Student: Which surface of the target does the binder cover? The target is a TIGR02391 family protein from Halobacteroides halobius, possibly just one domain of it, and the binder is an 80-residue minibinder.

Target: MQFREDHFQELIGEWTLVPELLFHQSITEEAWPSMKIGKYDNAVFEAFKLVEIRVREIGNFPQDKIGVALIREAFNVDSGPLQNFDLPKAEQEAISHFFSGAIGLYKNPHSHRKVELEFKEAFEMVLIASHLLSKLDSIEERISEKIYNMLRL

Starting binder: MEKEEVFKLVLSELRKELFLPKGADNGDERAFRIIMRFLRKIKKKAEEKGTEEGKEMIEHVKEVYSFLEKEVKKYEEKKQ

Here is the predicted structure of the unmutated complex.
Amino acid sequence: MQFREDHFQELIGEWTLVPELLFHQSITEEAWPSMKIGKYDNAVFEAFKLVEIRVREIGNFPQDKIGVALIREAFNVDSGPLQNFDLPKAEQEAISHFFSGAIGLYKNPHSHRKVELEFKEAFEMVLIASHLLSKLDSIEERISEKIYNMLRL
Amino acid sequence: MEKEEVFKLVLSELRKELFLPKGADNGDERAFRIIMRFLRKIKKKAEEKGTEEGKEMIEHVKEVYSFLEKEVKKYEEKKQ
């Protein structure tokens, strides 16, 4: 048992750094603290709230535009400011569905669910939010690069 | 052709690259405000780097931003 405990201490130490390296920085700063103290529902809600906020920021949406309606407008295949119109229509639909599905399923401040989240499931959900934030960073960079290149011409 | 007309042409092409519909209600205003937000980010990065290329980019940003502010004000006046 002592040999296993010493081995766990080394693994846990390195593992503690790994979660922070795996997450988008906003998740590490805003949602991970709730995870560390066992407030898993809070952590998930905060993580997907960050996704929603970033969508609203990038697309310059008003503060009262929220939830799935915000996402569907932001990634609208005809007019969405976050959409990549260079992609095939099917891929445009896929990103819209991915974000709206995630927000619709996991960002729910009015949930009446009775079952508490366990660490593993909450970690998986927070990691999804982290990935969505990384995609939003890539979207923001794409828009920035297009504007920058137009200014240089 | 005047500098203002050249800016309008460049912005029209930029909108095609970023946003498909041109004539939707307040669609132009939203596009201009999005571009203005990105212009502030580009300017901030150029200021932090301090390169000669960055100084030239800062001047381009100032010109386009000023033009966009005037265009956005036209939409604000129409809402009265």

Tutor: It covers a helical stretch where the target's nonpolar I143, I147, Y148, M150 and L151 lie among charged E140, E141, K146 and R152. It also reaches the target's loops around F61 and from D78 to F85. All structures here are computed, and each effect on binding is a judgment drawn from a predicted interface, with nothing measured. Each round mutates the binder and is compared with the incumbent, the best design so far.

Student: What does R30Q/M57V do?

Tutor: It is expected to hurt. In the binder's third helix, R30 lies against target F61 and forms a salt bridge with E73, whereas glutamine offers a hydrogen bond to the G59 backbone. In the fourth helix, valine keeps target Y148 but loses methionine's reach to L151 and R152. Either loss could matter, and the starting design stays.

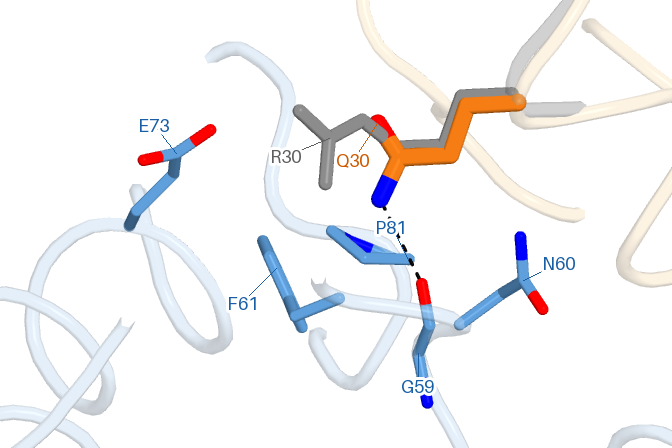
R30Q near target G59, F61 and E73, with the old side chain gray, the new one orange and target residues blue. Only one of the repeated predictions is pictured each time, with dashes for its possible hydrogen bonds; a bond that most other predictions lack is treated as absent in the text.

Student: And L20M/L39F?

Tutor: That is a large predicted loss. Originally, the binder's loop residue L20 rests against target D78 and F85, and L39 meets target L151. The variant cannot be placed reliably, so its contacts offer no explanation.

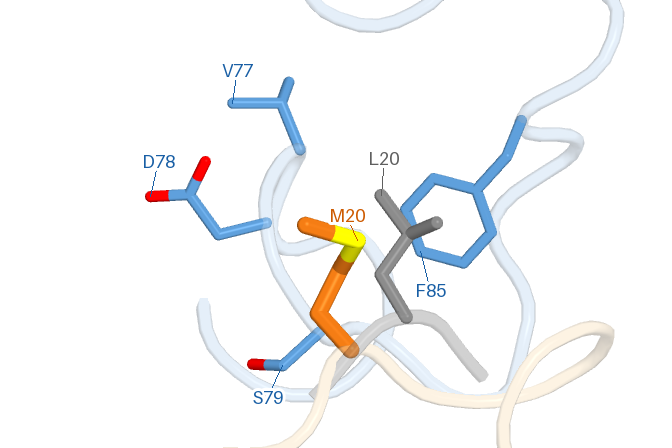
L20M beside target D78, S79 and F85.

Student: What about K41R?

Tutor: The modelled interaction is essentially unchanged. Arginine keeps lysine's contact with target E140 and adds salt bridges to E140 and E141. A positive charge suits this acidic patch, but the added pairing brings no evident benefit, so K41 stays.

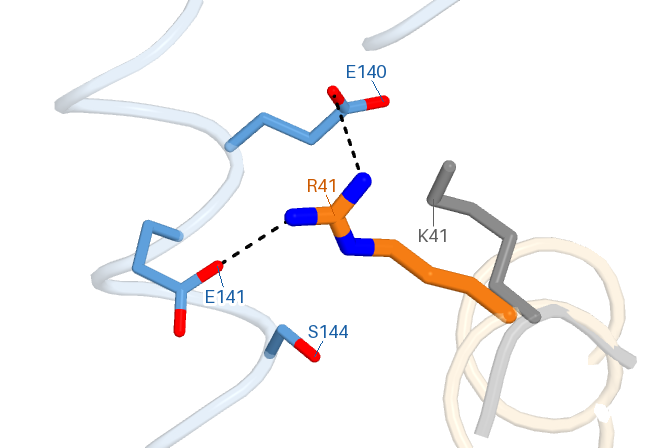
K41R with target E140, E141 and S144.

Student: How does L14V/R30Y/R33Q/E53W fare?

Tutor: It underperforms badly in silico. The mutations replace binder L14 against target I147 and M150, R30 paired with target E73, R33 grazing target N60, and E53, which bonds to target Y148 and R152. No dependable pose emerges, and the blame cannot be divided.

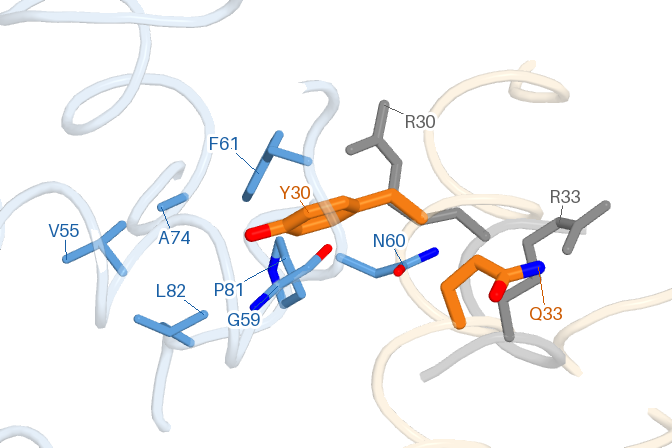
R30Y and R33Q, with the variant laid onto the earlier design's pose, near target G59, N60 and F61.

Student: What happens with L20G?

Tutor: It is expected to help, and it becomes the incumbent. Glycine only brushes target D78 and F85, where leucine made firm contact, but binder K22 now settles against D78 and binder E17 against target K146. Perhaps a smaller, more flexible loop residue lets its neighbors fit better.

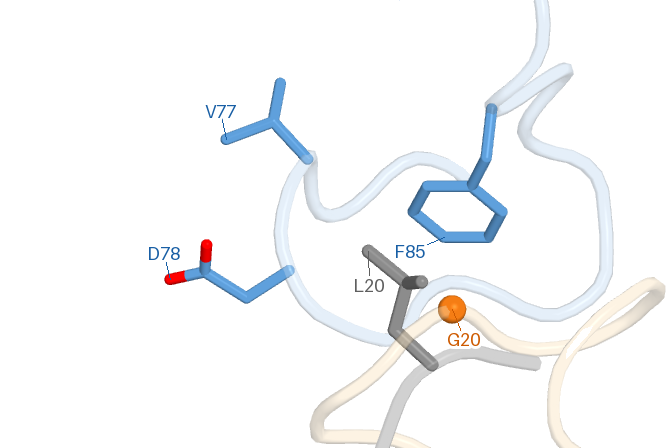
L20G near target V77, D78 and F85.

Student: And K22R/R37K?

Tutor: Predicted affinity holds level, so neither is kept. Binder R22 preserves the salt bridge to target D78. Binder K37 gives up arginine's bridge to target E140, but escapes the like charge of target R54 and hydrogen-bonds to the target's E57 backbone. Those changes may cancel.

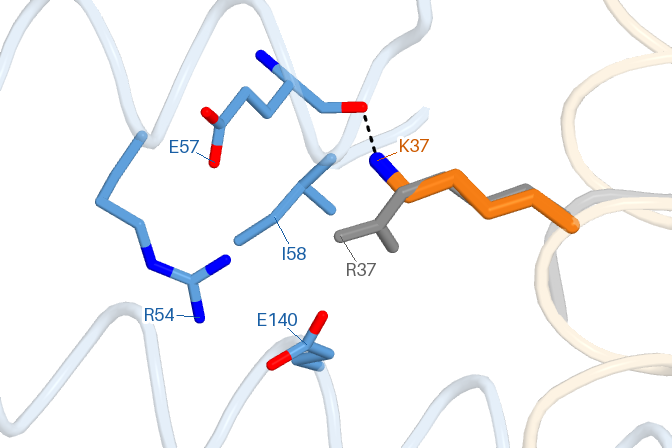
R37K among target R54, E57, I58 and E140.

Student: What does L14H do?

Tutor: It makes no real difference in silico. Histidine gives up leucine's packing against target I147 and M150, only skimming M150 and L153. Binder F7, V10 and L11 pick up nonpolar contacts while E17 and L18 lose some, so the first helix may compensate by shifting. L14 stays.

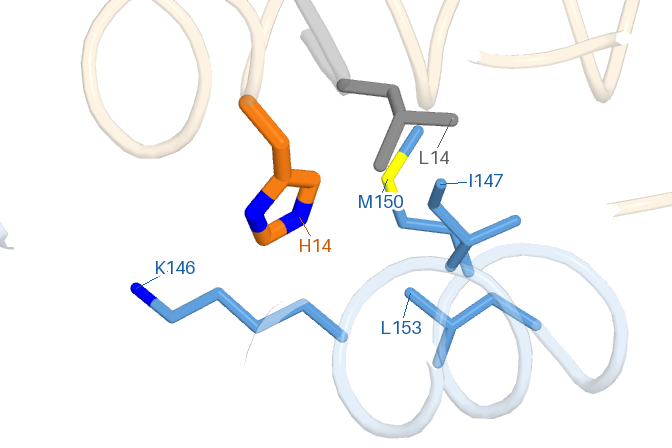
L14H with target I147, M150 and L153.

Student: How about F38Y?

Tutor: The prediction is again a tie. In the binder's third helix, tyrosine keeps phenylalanine's contacts with target E140, I143, S144 and I147 and adds a hydrogen bond to E140. Losing the binder's E17 bridge to target K146 and K41 contact with E140 may offset that. The incumbent stands.

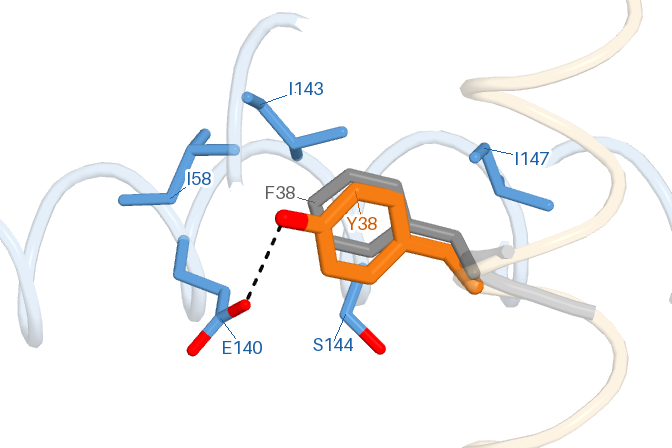
F38Y facing target E140, I143, S144 and I147.

Student: And F38Q?

Tutor: The modelled interaction gets stronger, and Q38 is carried forward. Glutamine loses target I143 but still meets E140, S144 and I147, and hydrogen-bonds to E140. Tyrosine made that bond too, so it cannot be the whole explanation. A slimmer polar side chain may fit this partly polar spot better, and binder R30 and R33 also gain contacts with target G59 and N60.

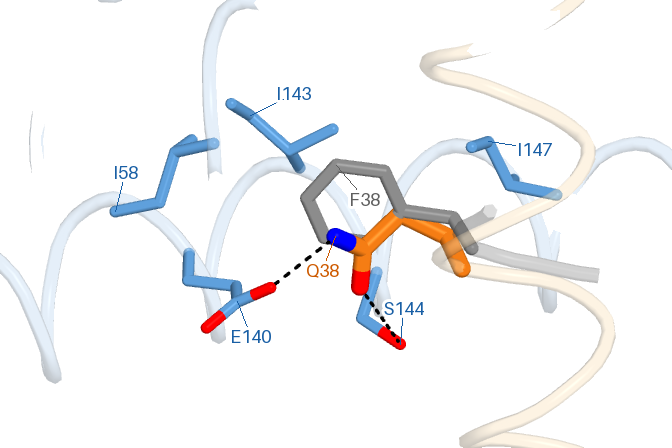
F38Q facing target E140, I143, S144 and I147.

Student: What comes of E17Q/L18V/N26R/L39A?

Tutor: Affinity is expected to fall sharply. Binder Q17 keeps a backbone hydrogen bond to target K146 but loses the salt bridge, and the shorter V18 holds target I143 without reaching I147. R26 drops asparagine's bond to the target's S79 backbone, and A39 gives up faint contacts with target I147 and L151. The losses may add up, and the set is discarded.

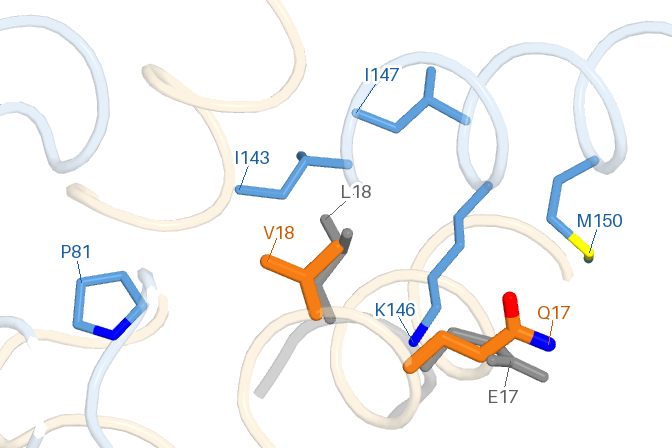
L18V and E17Q near target I143, K146 and I147.

Student: What about E17K alone?

Tutor: It is neutral in silico and is not kept. Lysine loses both bonds to target K146 and lies along M150 instead, while binder E13 loses its contact there. Since even reversing the charge is tolerated, that salt bridge looks dispensable.

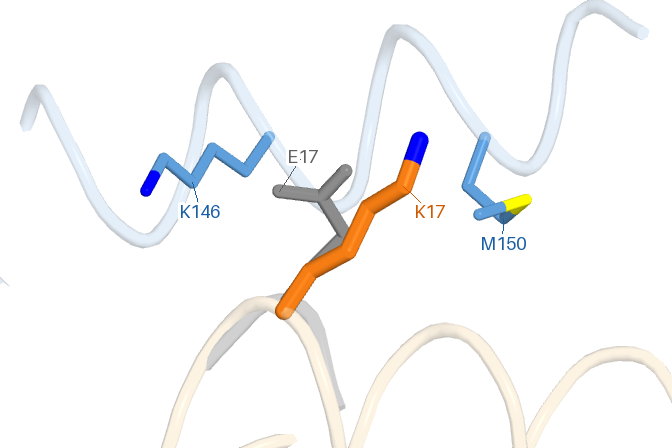
E17K beside target K146 and M150.

Student: And R33V/I42P?

Tutor: The modelled interaction gets much weaker. Binder V33 still touches target N60, but P42 keeps only Y148 of isoleucine's target partners, losing I147. Binder K41 and K45 also let go of target E140 and E141. Proline lacks the backbone hydrogen a helix needs, so distortion of the third helix is a plausible cause, though it is not tested alone.

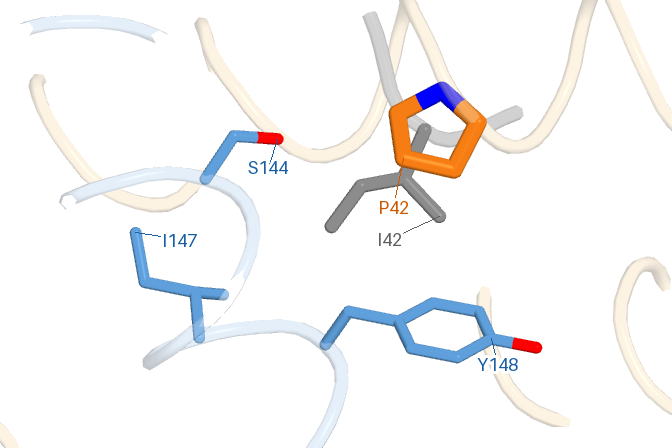
I42P with target S144, I147 and Y148.

Student: How does L9A/N26M do?

Tutor: It is a predicted gain, and both mutations enter the incumbent. Binder position 9 has no lasting target contact before or after. In the binder's loop, methionine trades asparagine's hydrogen bond to the target's S79 backbone for contact with P81, whose ring suits a nonpolar partner. That is a possible reason, but L9A could contribute indirectly.

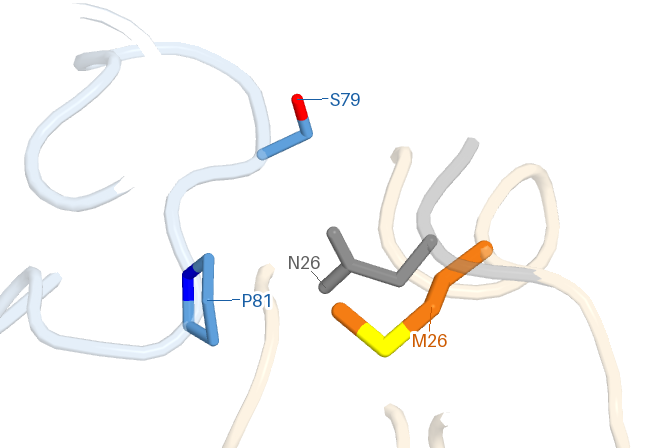
N26M near target S79 and P81.

Student: What about L14M?

Tutor: Expected affinity hardly moves. Methionine keeps target I147 and M150 and extends to L151, while binder V10 loses M150. One flexible nonpolar residue seems about as good as leucine here, so the incumbent is unchanged.

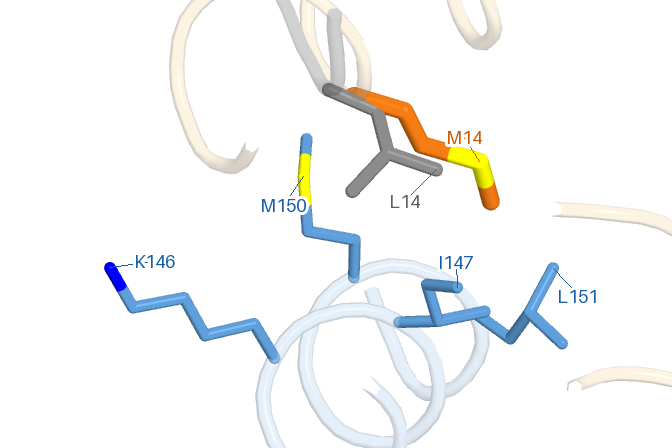
L14M against target I147, M150 and L151.

Student: And F19S/R37E?

Tutor: The pair underperforms in silico. Serine loses phenylalanine's packing against target P81, and neighboring binder L18 slips off target K146 and I147. Binder E37 loses arginine's salt bridges to target E57 and E140, presumably because it now shares their charge. Either mutation could be responsible, and both are dropped.

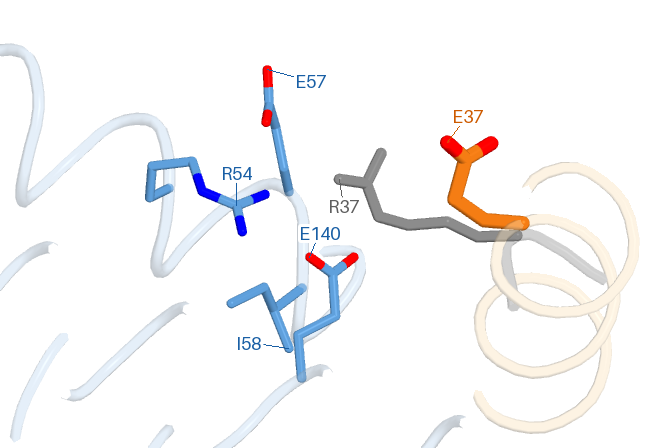
R37E among target R54, E57, I58 and E140.

Student: What does V10L/R33Q change?

Tutor: Predicted binding stays about the same. Binder L10 meets target M150 as valine did, and Q33 meets target N60 as arginine did. The similar contacts fit the similar result, and neither is adopted.

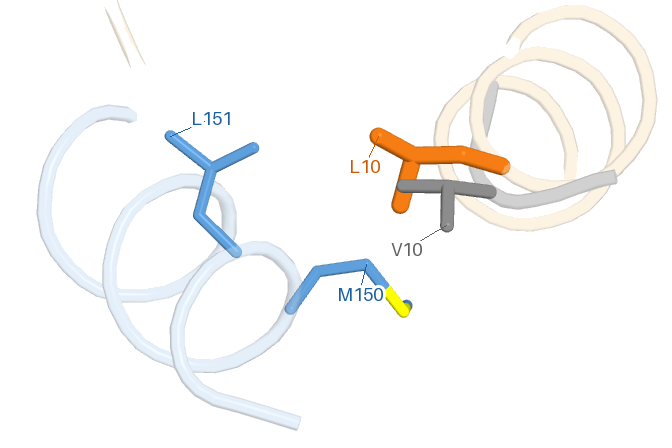
V10L beside target M150 and L151.

Student: How about F19L/K22E?

Tutor: That is expected to reduce affinity, so the incumbent stays. Binder L19 loses target P81 and only grazes the surrounding loop, while E22 leaves target D78, probably repelled by its negative charge. Binder L18 again loses target K146 and I147, hinting that a ring at 19 helps seat the first helix, though each replacement comes with a charge reversal.

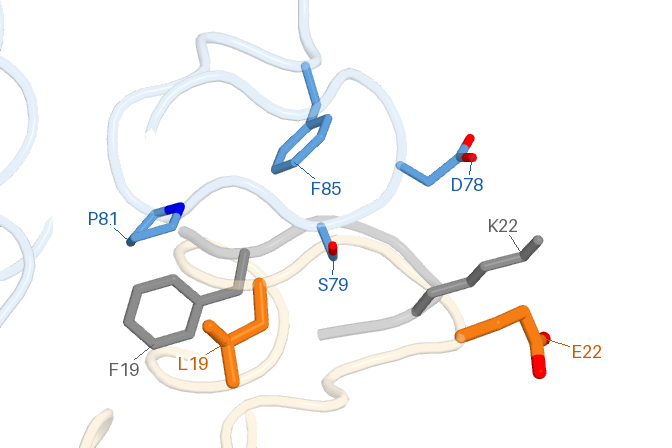
F19L and K22E near target D78, P81 and F85.

Student: And L14M/F19W/G27D/K45R?

Tutor: It outperforms the incumbent in silico and replaces it. Tryptophan keeps target P81, adds F85 and hydrogen-bonds to the P81 backbone, which phenylalanine's ring cannot do. Binder M14 retains target I147 but not M150, R45 preserves the bridge to target E141, and position 27 still has no stable target contact. W19 is an appealing explanation, since L14M alone was neutral, but it is never isolated.

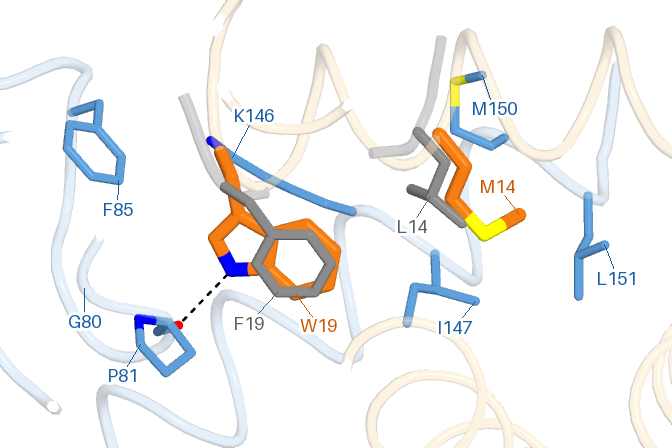
F19W and L14M with target P81, F85, I147 and M150.

Student: Which design is best overall?

Tutor: That one, which carries L9A/L14M/F19W/L20G/N26M/G27D/F38Q/K45R. Its interface is confidently modelled and is a large predicted gain over the start.

Final binder: MEKEEVFKAVLSEMRKELWGPKGADMDDERAFRIIMRQLRKIKKRAEEKGTEEGKEMIEHVKEVYSFLEKEVKKYEEKKQ

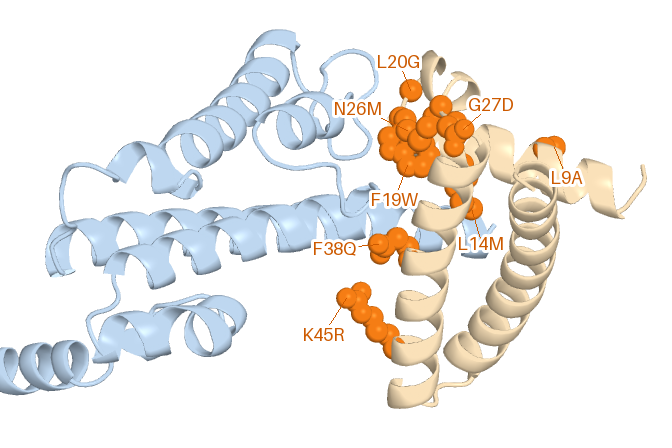
The final complex, with the target pale blue, the binder pale orange and side chains that differ from the start as orange spheres.

Student: So what does this target want from a binder?

Tutor: The predictions favor nonpolar cover for the target's helix from I143 to L151, supplied by binder M14, L18, I35, I42 and M57, although position 14 is forgiving. The clearest single preferences are glycine at binder 20 and glutamine at 38, which finally hydrogen-bonds to target E140 and S144. The favored design also meets target P81 with a large aromatic at 19 and methionine at 26, and keeps positive side chains at 22, 30, 37, 41 and 45 facing target D78, E73, E57, E140 and E141.

With the caution that these were tested only in combinations, the predictions argue against acids at binder 22 or 37, losing R30, shrinking 18, 19 or 57, and proline at 42. An added salt bridge or hydrogen bond does not by itself ensure a predicted gain.